The target is the 5'-nucleotidase SurE from Natronomonas pharaonis.

Target sequence: MDVLLTNDDGIDAVGIRALYDALAEVADVTAVAPADDQSAVGRQLSRTVELHDHELGYAVEGTPADCVIAGLGALDLDPDIVVAGCNEGANLGEYVLGRSGTVSAAVEAAFFGVPAIAASVYFPAGDVTIEEFDPDKTDFAEASRAVRYLVDNAIGAGVFDAADYLNVNAPLPPETGHAPMEITEPSHVYEMDGERDGETVRIQDHIWERMAEGTIPDPPGTDRRAVVEGRVSVSPLTAPHPTTGHEGLAGLAEKYQ

Starting nanobody, numbered sequentially along the chain: EVQLVESGGGLVQPGGSLRLSCAASGRITNIYAKGWYRQAPGKGRELVAGIHSSERLIGYADSVKGRFTISRDNAKNTLYLQMNSLRPEDTAVYYCAFSTLVILSFKEANFAYWGQGTLVTVSS

Every structure, gain, loss and neutral effect described here was computed rather than measured.

Design 1 made the substitutions Y32F, L57N and L101N in the nanobody, and the calculation strongly disfavored it. Y32 in CDR1 had rested against the target's P171, P173, P174 and G230 and hydrogen-bonded to the backbone of L172, while L101 in CDR3 had leaned on target E229. Phenylalanine lacks the hydroxyl, and asparagine offers less nonpolar surface than leucine. Either might have mattered, but the variant could not be placed reliably on the target.

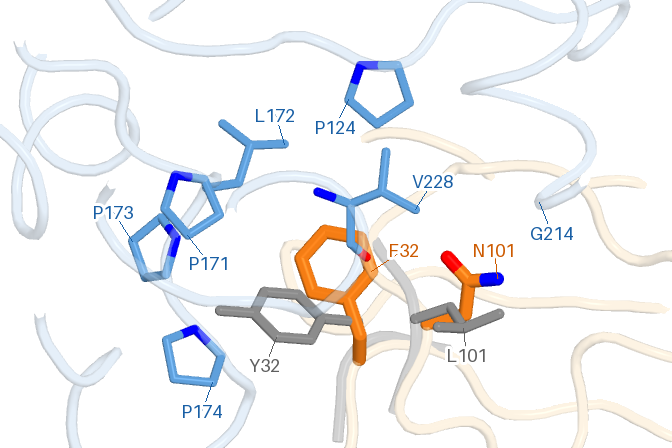
Y32F and L101N, overlaid on the earlier pose near target P171 to P174 and V228, with old side chains gray, new ones orange and target residues blue. The close-ups each come from a single predicted structure, whose polar contacts are dashed; only those that persist from model to model count as bonds in the text.

Design 2 combined H52Y, I103Y, S105G and N110A, and predicted binding was weaker than for the starting nanobody. The tyrosine at 103 reached the target's Y122, M211 and G214, whereas the one at 52 only grazed the surface. S105 and N110 in CDR3 had both hydrogen-bonded to target E213, and neither replacement kept a lasting contact. Y32 also lost its bond to target L172. The added aromatic contact apparently did not offset these losses.

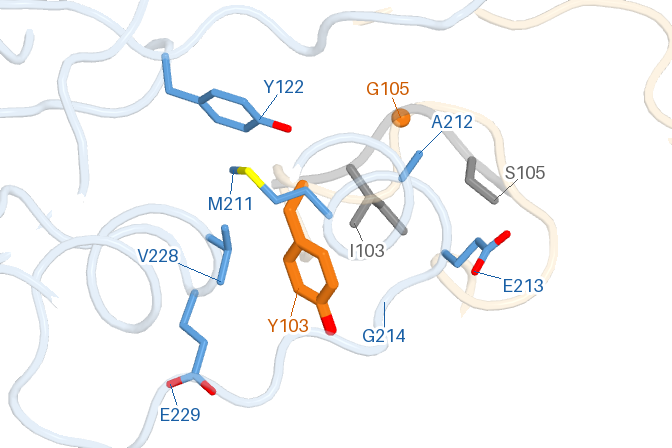
I103Y and S105G beside target Y122 and M211 to G214.

Design 3 introduced Y32N, R56E, L57A and N110D, for a large predicted loss. No dependable binding geometry emerged. R56 in CDR2 had formed a salt bridge with target D139, and N110 had bonded to the backbone of target E213, so both new carboxylates risked repulsion by nearby acids. Y32N also removed the ring that had covered the target's prolines.

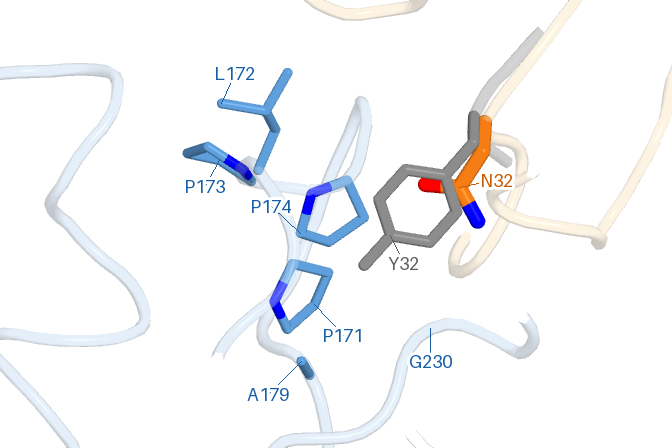
Y32N, overlaid on the earlier pose beside target P171 to P174 and G230.

Design 4, with R56L, L104K and K107S, was far inferior by the score. It removed the salt bridges from R56 to target D139 and from K107 to target E213. It also put a charge where L104 had lain along the largely nonpolar target residues P124, A125, G126 and V128. Any of these could have hurt, and the position of the variant remained uncertain.

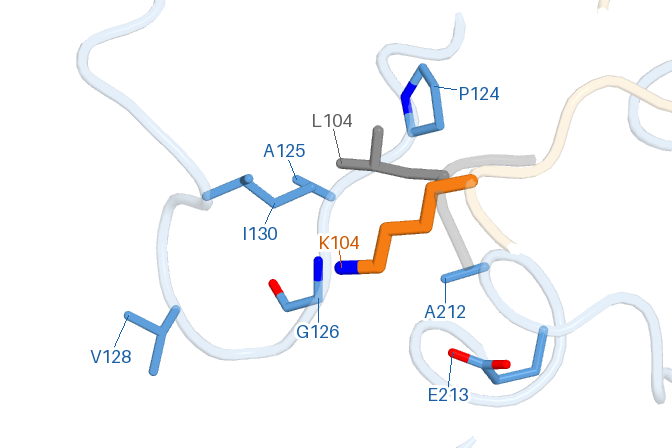
L104K near target P124 to G126 and V128.

Design 5 carried L57Y, I103V, L104W and K107R, and the calculation favored it. W104 in CDR3 retained contact with the target's P124, A125 and G126 and added A212, including a hydrogen bond between backbones. The broad indole ring plausibly suited this nonpolar surface, although it was not tested alone. V103 made only light contacts, Y57 made no lasting ones, and R107 exchanged the salt bridge with target E213 for a bond to its backbone. The backbone of binder I28 gained a hydrogen bond to target T176. This design became the running best, and all four substitutions were carried forward.

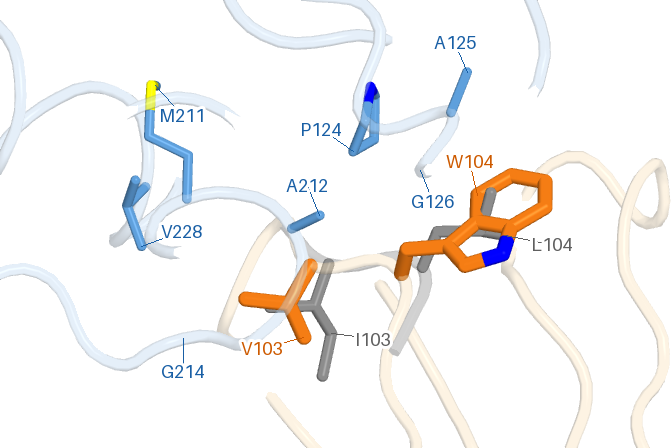
L104W and I103V among target P124 to G126, M211 and A212.

Design 6 added I28V, K34V and V103I, and was inferior to design 5 by the score. K34 in CDR1 had formed a salt bridge with target E175, which the short, neutral valine could not replace. Residue 28 lost its bond to target T176, and restoring isoleucine at 103 still gave only glancing contacts. The missing polar interactions offered the likeliest explanation.

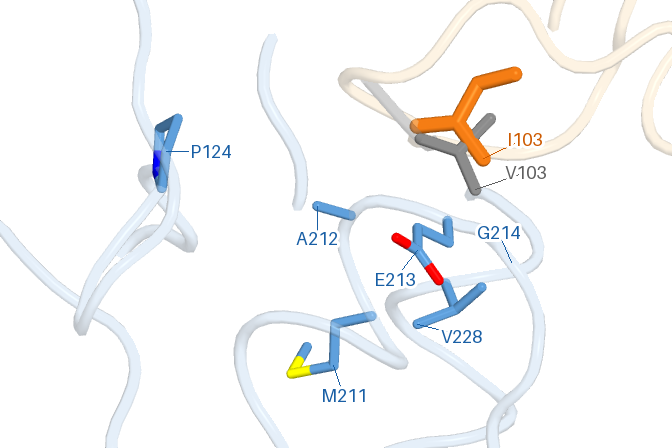
V103I beside target M211 to G214 and V228.

Design 7 brought I28S, R56M and S105Y, and predicted binding was much weaker. Y105 looked productive, gaining contact with target V128 and a hydrogen bond to target E209. M56, however, kept only contact with target F133, giving up the arginine's hydrogen bond there and its salt bridges to D136 and D139. The bond from residue 28 to target T176 also disappeared. Losing the positive charge beside two aspartates may have outweighed what the tyrosine added.

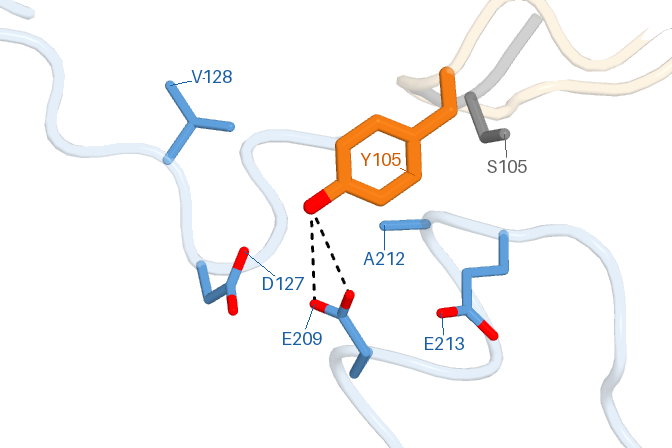
S105Y near target V128, E209, A212 and E213.

Design 8 contained Y32R, L101T, S105L and R107L, and was strongly disfavored by the calculation. Arginine replaced the ring against the target's prolines, threonine shrank the side chain beside target E229, and two leucines replaced polar residues facing target E213. These looked like chemical mismatches, but no credible complex was obtained to distinguish their effects.

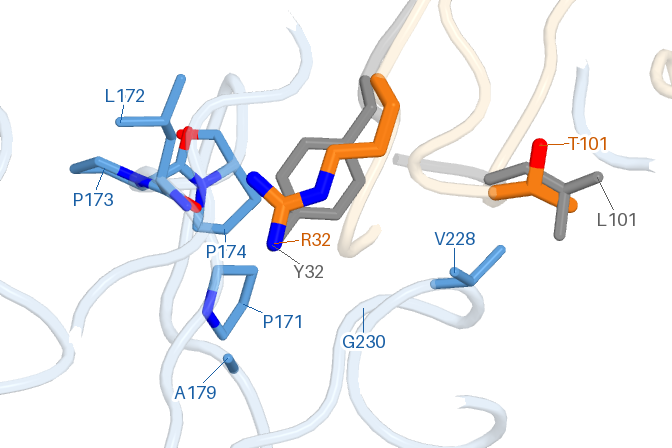
Y32R and L101T, overlaid on the earlier pose near target P171 to P174, V228 and G230.

Design 9 paired E55A with S105K and gave a predicted gain. K105 kept the serine's backbone bond to target A212 and its contact with E213, and its longer, charged side chain formed a salt bridge with target D127. W104 also gained contact with the target's Y122 and L172. Position 55 had no persistent contact before or after, though removing a negative charge could have helped near so acidic a surface. Both substitutions were kept in the new running best.

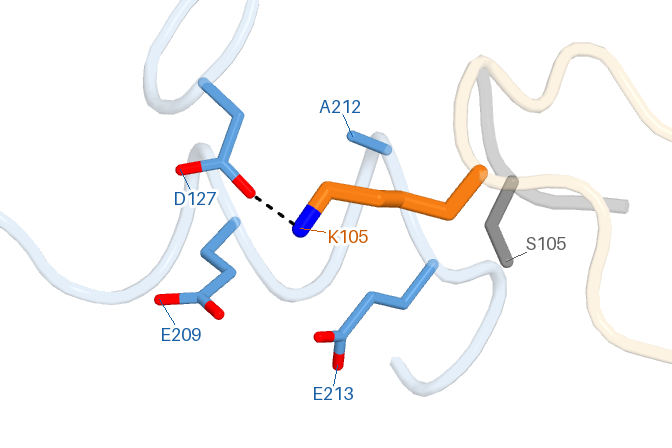
S105K among target D127, E209, A212 and E213.

Design 10 made the substitutions Y32W, S54V and N110A, and predicted binding was stronger than for design 9. W32 gave up the tyrosine's hydrogen bond to target G230 but covered more surface, adding P173 and A179 to P171, P174 and G230. V54 in CDR2 settled against target L172 and P173, where serine had made only faint contact. Y57 now engaged target F133 and hydrogen-bonded to D139. Better nonpolar contact plausibly compensated for the hydrogen bonds lost from binder positions 110, 28 and 31. All three substitutions passed into the running best.

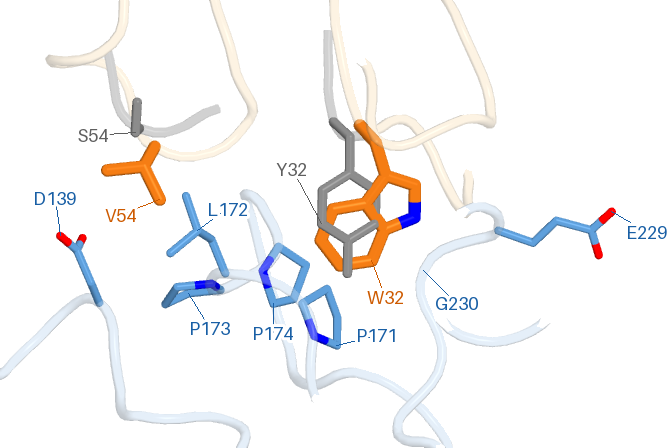
Y32W and S54V beside target P171 to P174 and G230.

Design 11 combined S53P and R56L, producing a large predicted loss. S53 in CDR2 had hydrogen-bonded to the backbone of target P173 and touched P174. Proline, which cannot donate a hydrogen bond, kept neither interaction. L56 lost the salt bridges to target D136 and D139, and the neighboring Y57 lost its hold on F133 and D139, suggesting that the damage spread along the loop.

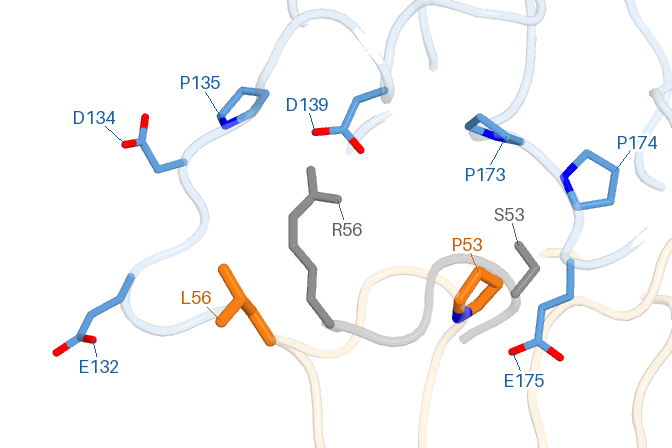
R56L and S53P near target D139 and P173 to E175.

Design 12, with V54S, W104L, K105G and R107N, was far inferior to design 10 by the score. In the running best, W104 spanned the target's Y122, P124, V128, I130, F133, L172 and A212, whereas leucine reached only F123, P124 and L172. K105 by then formed salt bridges with target E209 and E213, and R107 with E213, and all of these disappeared. S54 also lost the valine's snug contact with the target. Reduced nonpolar coverage and lost charge pairing probably both contributed.

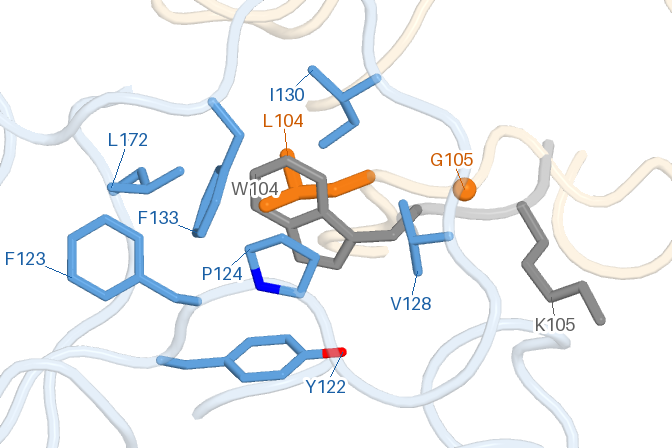
W104L and K105G near target Y122, P124, V128, I130, F133 and L172.

Design 13 introduced K34R, Y57Q, V102Y and K105R, and the calculation disfavored it by a wide margin. Both arginines preserved the lysines' salt bridges, and Y102 in CDR3 made more contacts than valine, including hydrogen bonds to the backbones of target Y122 and L172. Yet the nanobody shifted. Q57 abandoned the tyrosine's contacts for target V128, and binder residues 53 and 54 let go of target P173. The bulkier residue at 102 may have displaced CDR2, or the loss of Y57 may have loosened it.

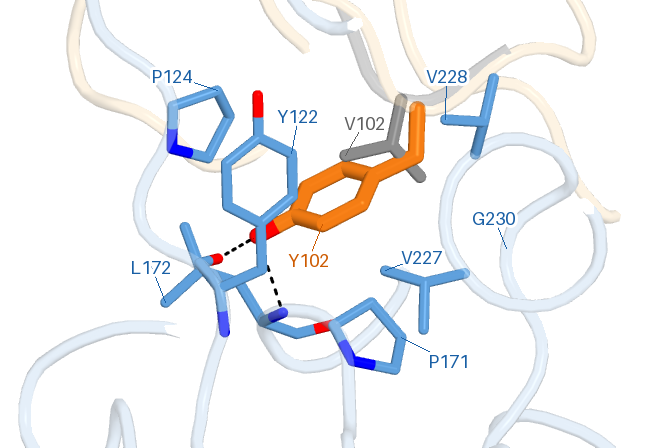
V102Y among target Y122, P171, L172, V227 and V228.

Design 14 changed three consecutive CDR2 residues through Y57D, I58M and G59L, and predicted binding fell sharply. Y57 had lain against the target's I130, F133, D139 and L172, but aspartate retained only I130 and was poorly suited to approach D139. Target E131 lost its backbone bond with binder residue 58 and its contacts with framework Y60 and K65. L59 found no stable partner. This side of the interface appeared to have come loose, despite some hydrogen bonds regained by CDR1.

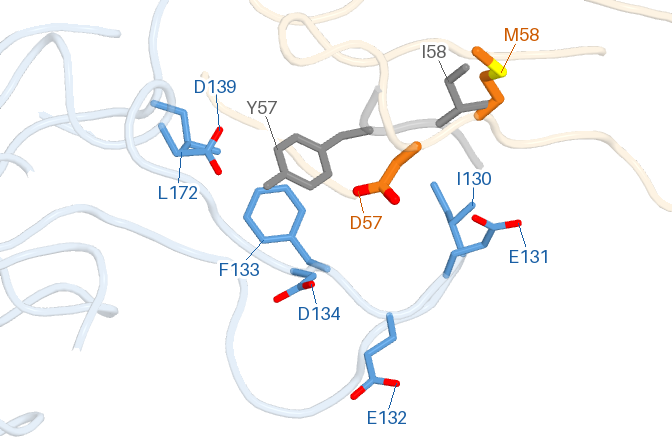
Y57D and I58M beside target I130, E131, F133 and D139.

Design 15 carried K34L, Y57W, L101W and V102T, and was much inferior by the score. Leucine could not preserve the salt bridge to target E175, and threonine added polarity where V102 had met target Y122 and V228. The two tryptophans may have crowded sites that smaller residues already filled. With no trustworthy placement on the target, these explanations remained tentative.

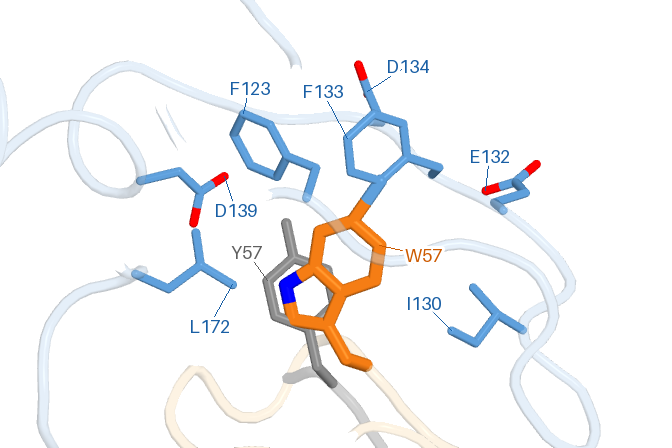
Y57W near target I130, F133, D139 and L172.

Design 16 paired Y57E with F106Y, and the result was a large predicted loss. E57 touched only target F133 and lost the hydrogen bond to D139, consistent with a poor match between two acids. F106 in CDR3 had rested on target T129 and I130, but tyrosine held neither, perhaps because its hydroxyl did not fit. Binder I58 and Y60 again lost their contacts with target E131.

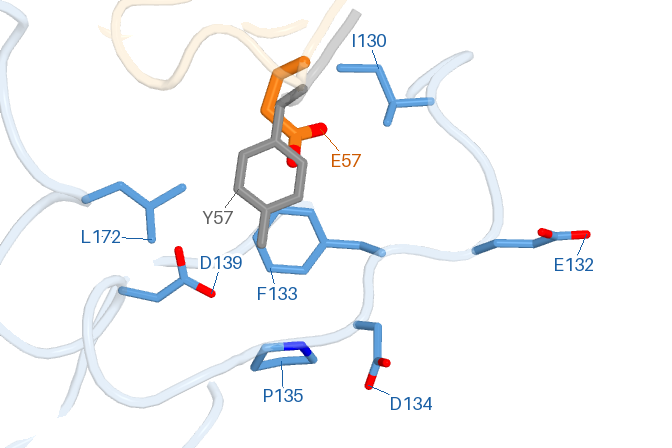
Y57E near target I130, F133 and D139.

Design 17 made the substitutions I31H, W104M and F106S, and predicted binding was far weaker. I31 had only brushed target E175, whereas W104 and F106 together had covered much of the target loop from Y122 to F133. Removing both rings was the more plausible cause, although the variant's binding position could not be established.

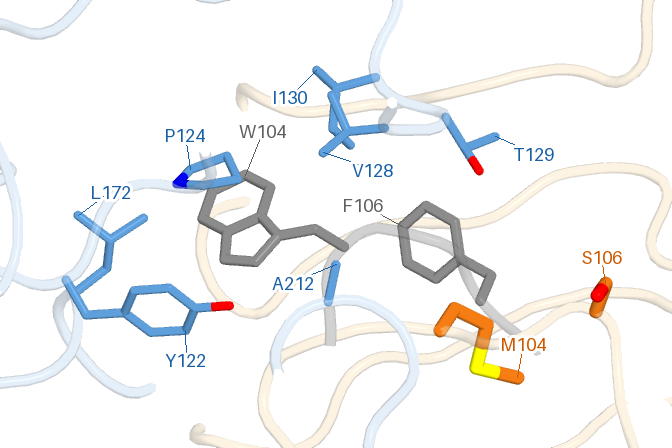
W104M and F106S, overlaid on the earlier pose near target Y122, P124, V128 to I130 and L172.

Design 10 was the best overall, far superior to the starting nanobody by the score and with a confidently modelled interface. It carried Y32W, S54V, E55A, L57Y, I103V, L104W, S105K, K107R and N110A.

Final sequence: EVQLVESGGGLVQPGGSLRLSCAASGRITNIWAKGWYRQAPGKGRELVAGIHSVARYIGYADSVKGRFTISRDNAKNTLYLQMNSLRPEDTAVYYCAFSTLVVWKFREAAFAYWGQGTLVTVSS

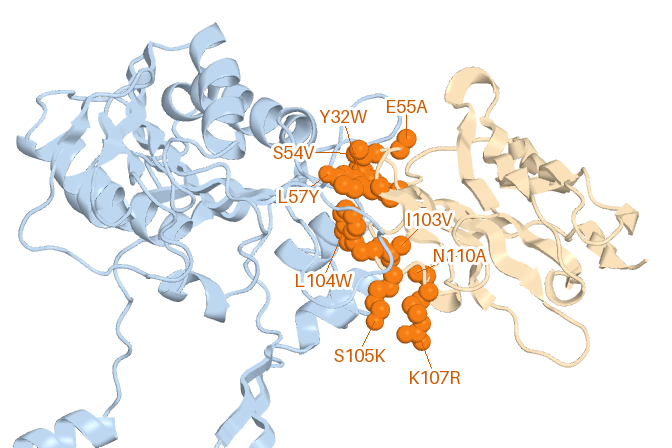
The whole final complex, with the target pale blue, the binder pale orange and side chains that differ from the start as orange spheres.

Against this target, the predictions favored a binder that covered nonpolar patches and met the surrounding acids with positive charges. Because substitutions always came in groups, the preference at any one position remained an inference.

The favored nonpolar contacts came from W32 on the target's P171, P173 and P174, V54 on L172 and P173, W104 across the surface from Y122 to F133 and A212, and F106 on T129 and I130. Binder L101 and V102 sat against target V228. At 57, tyrosine combined a ring for target F133 with a hydrogen bond to D139. The favored charges were binder K34 and framework R72 at target E175, R56 at D136 and D139, framework K65 at E131, K105 at E209 and E213, and R107 at E213. Hydrogen bonds from binder S53, I58 and V102 to the target's backbone completed the interface.

The predictions argued against neutralizing the binder's positive charges at 34, 56 and 107, placing acids at 56 or 57, and shrinking the side chains at 32 or 104. Aromatic residues were not interchangeable, since designs with F32, W57 or Y106 all fared poorly. Extra contacts at one position were also no guarantee of a predicted gain when established contacts elsewhere gave way.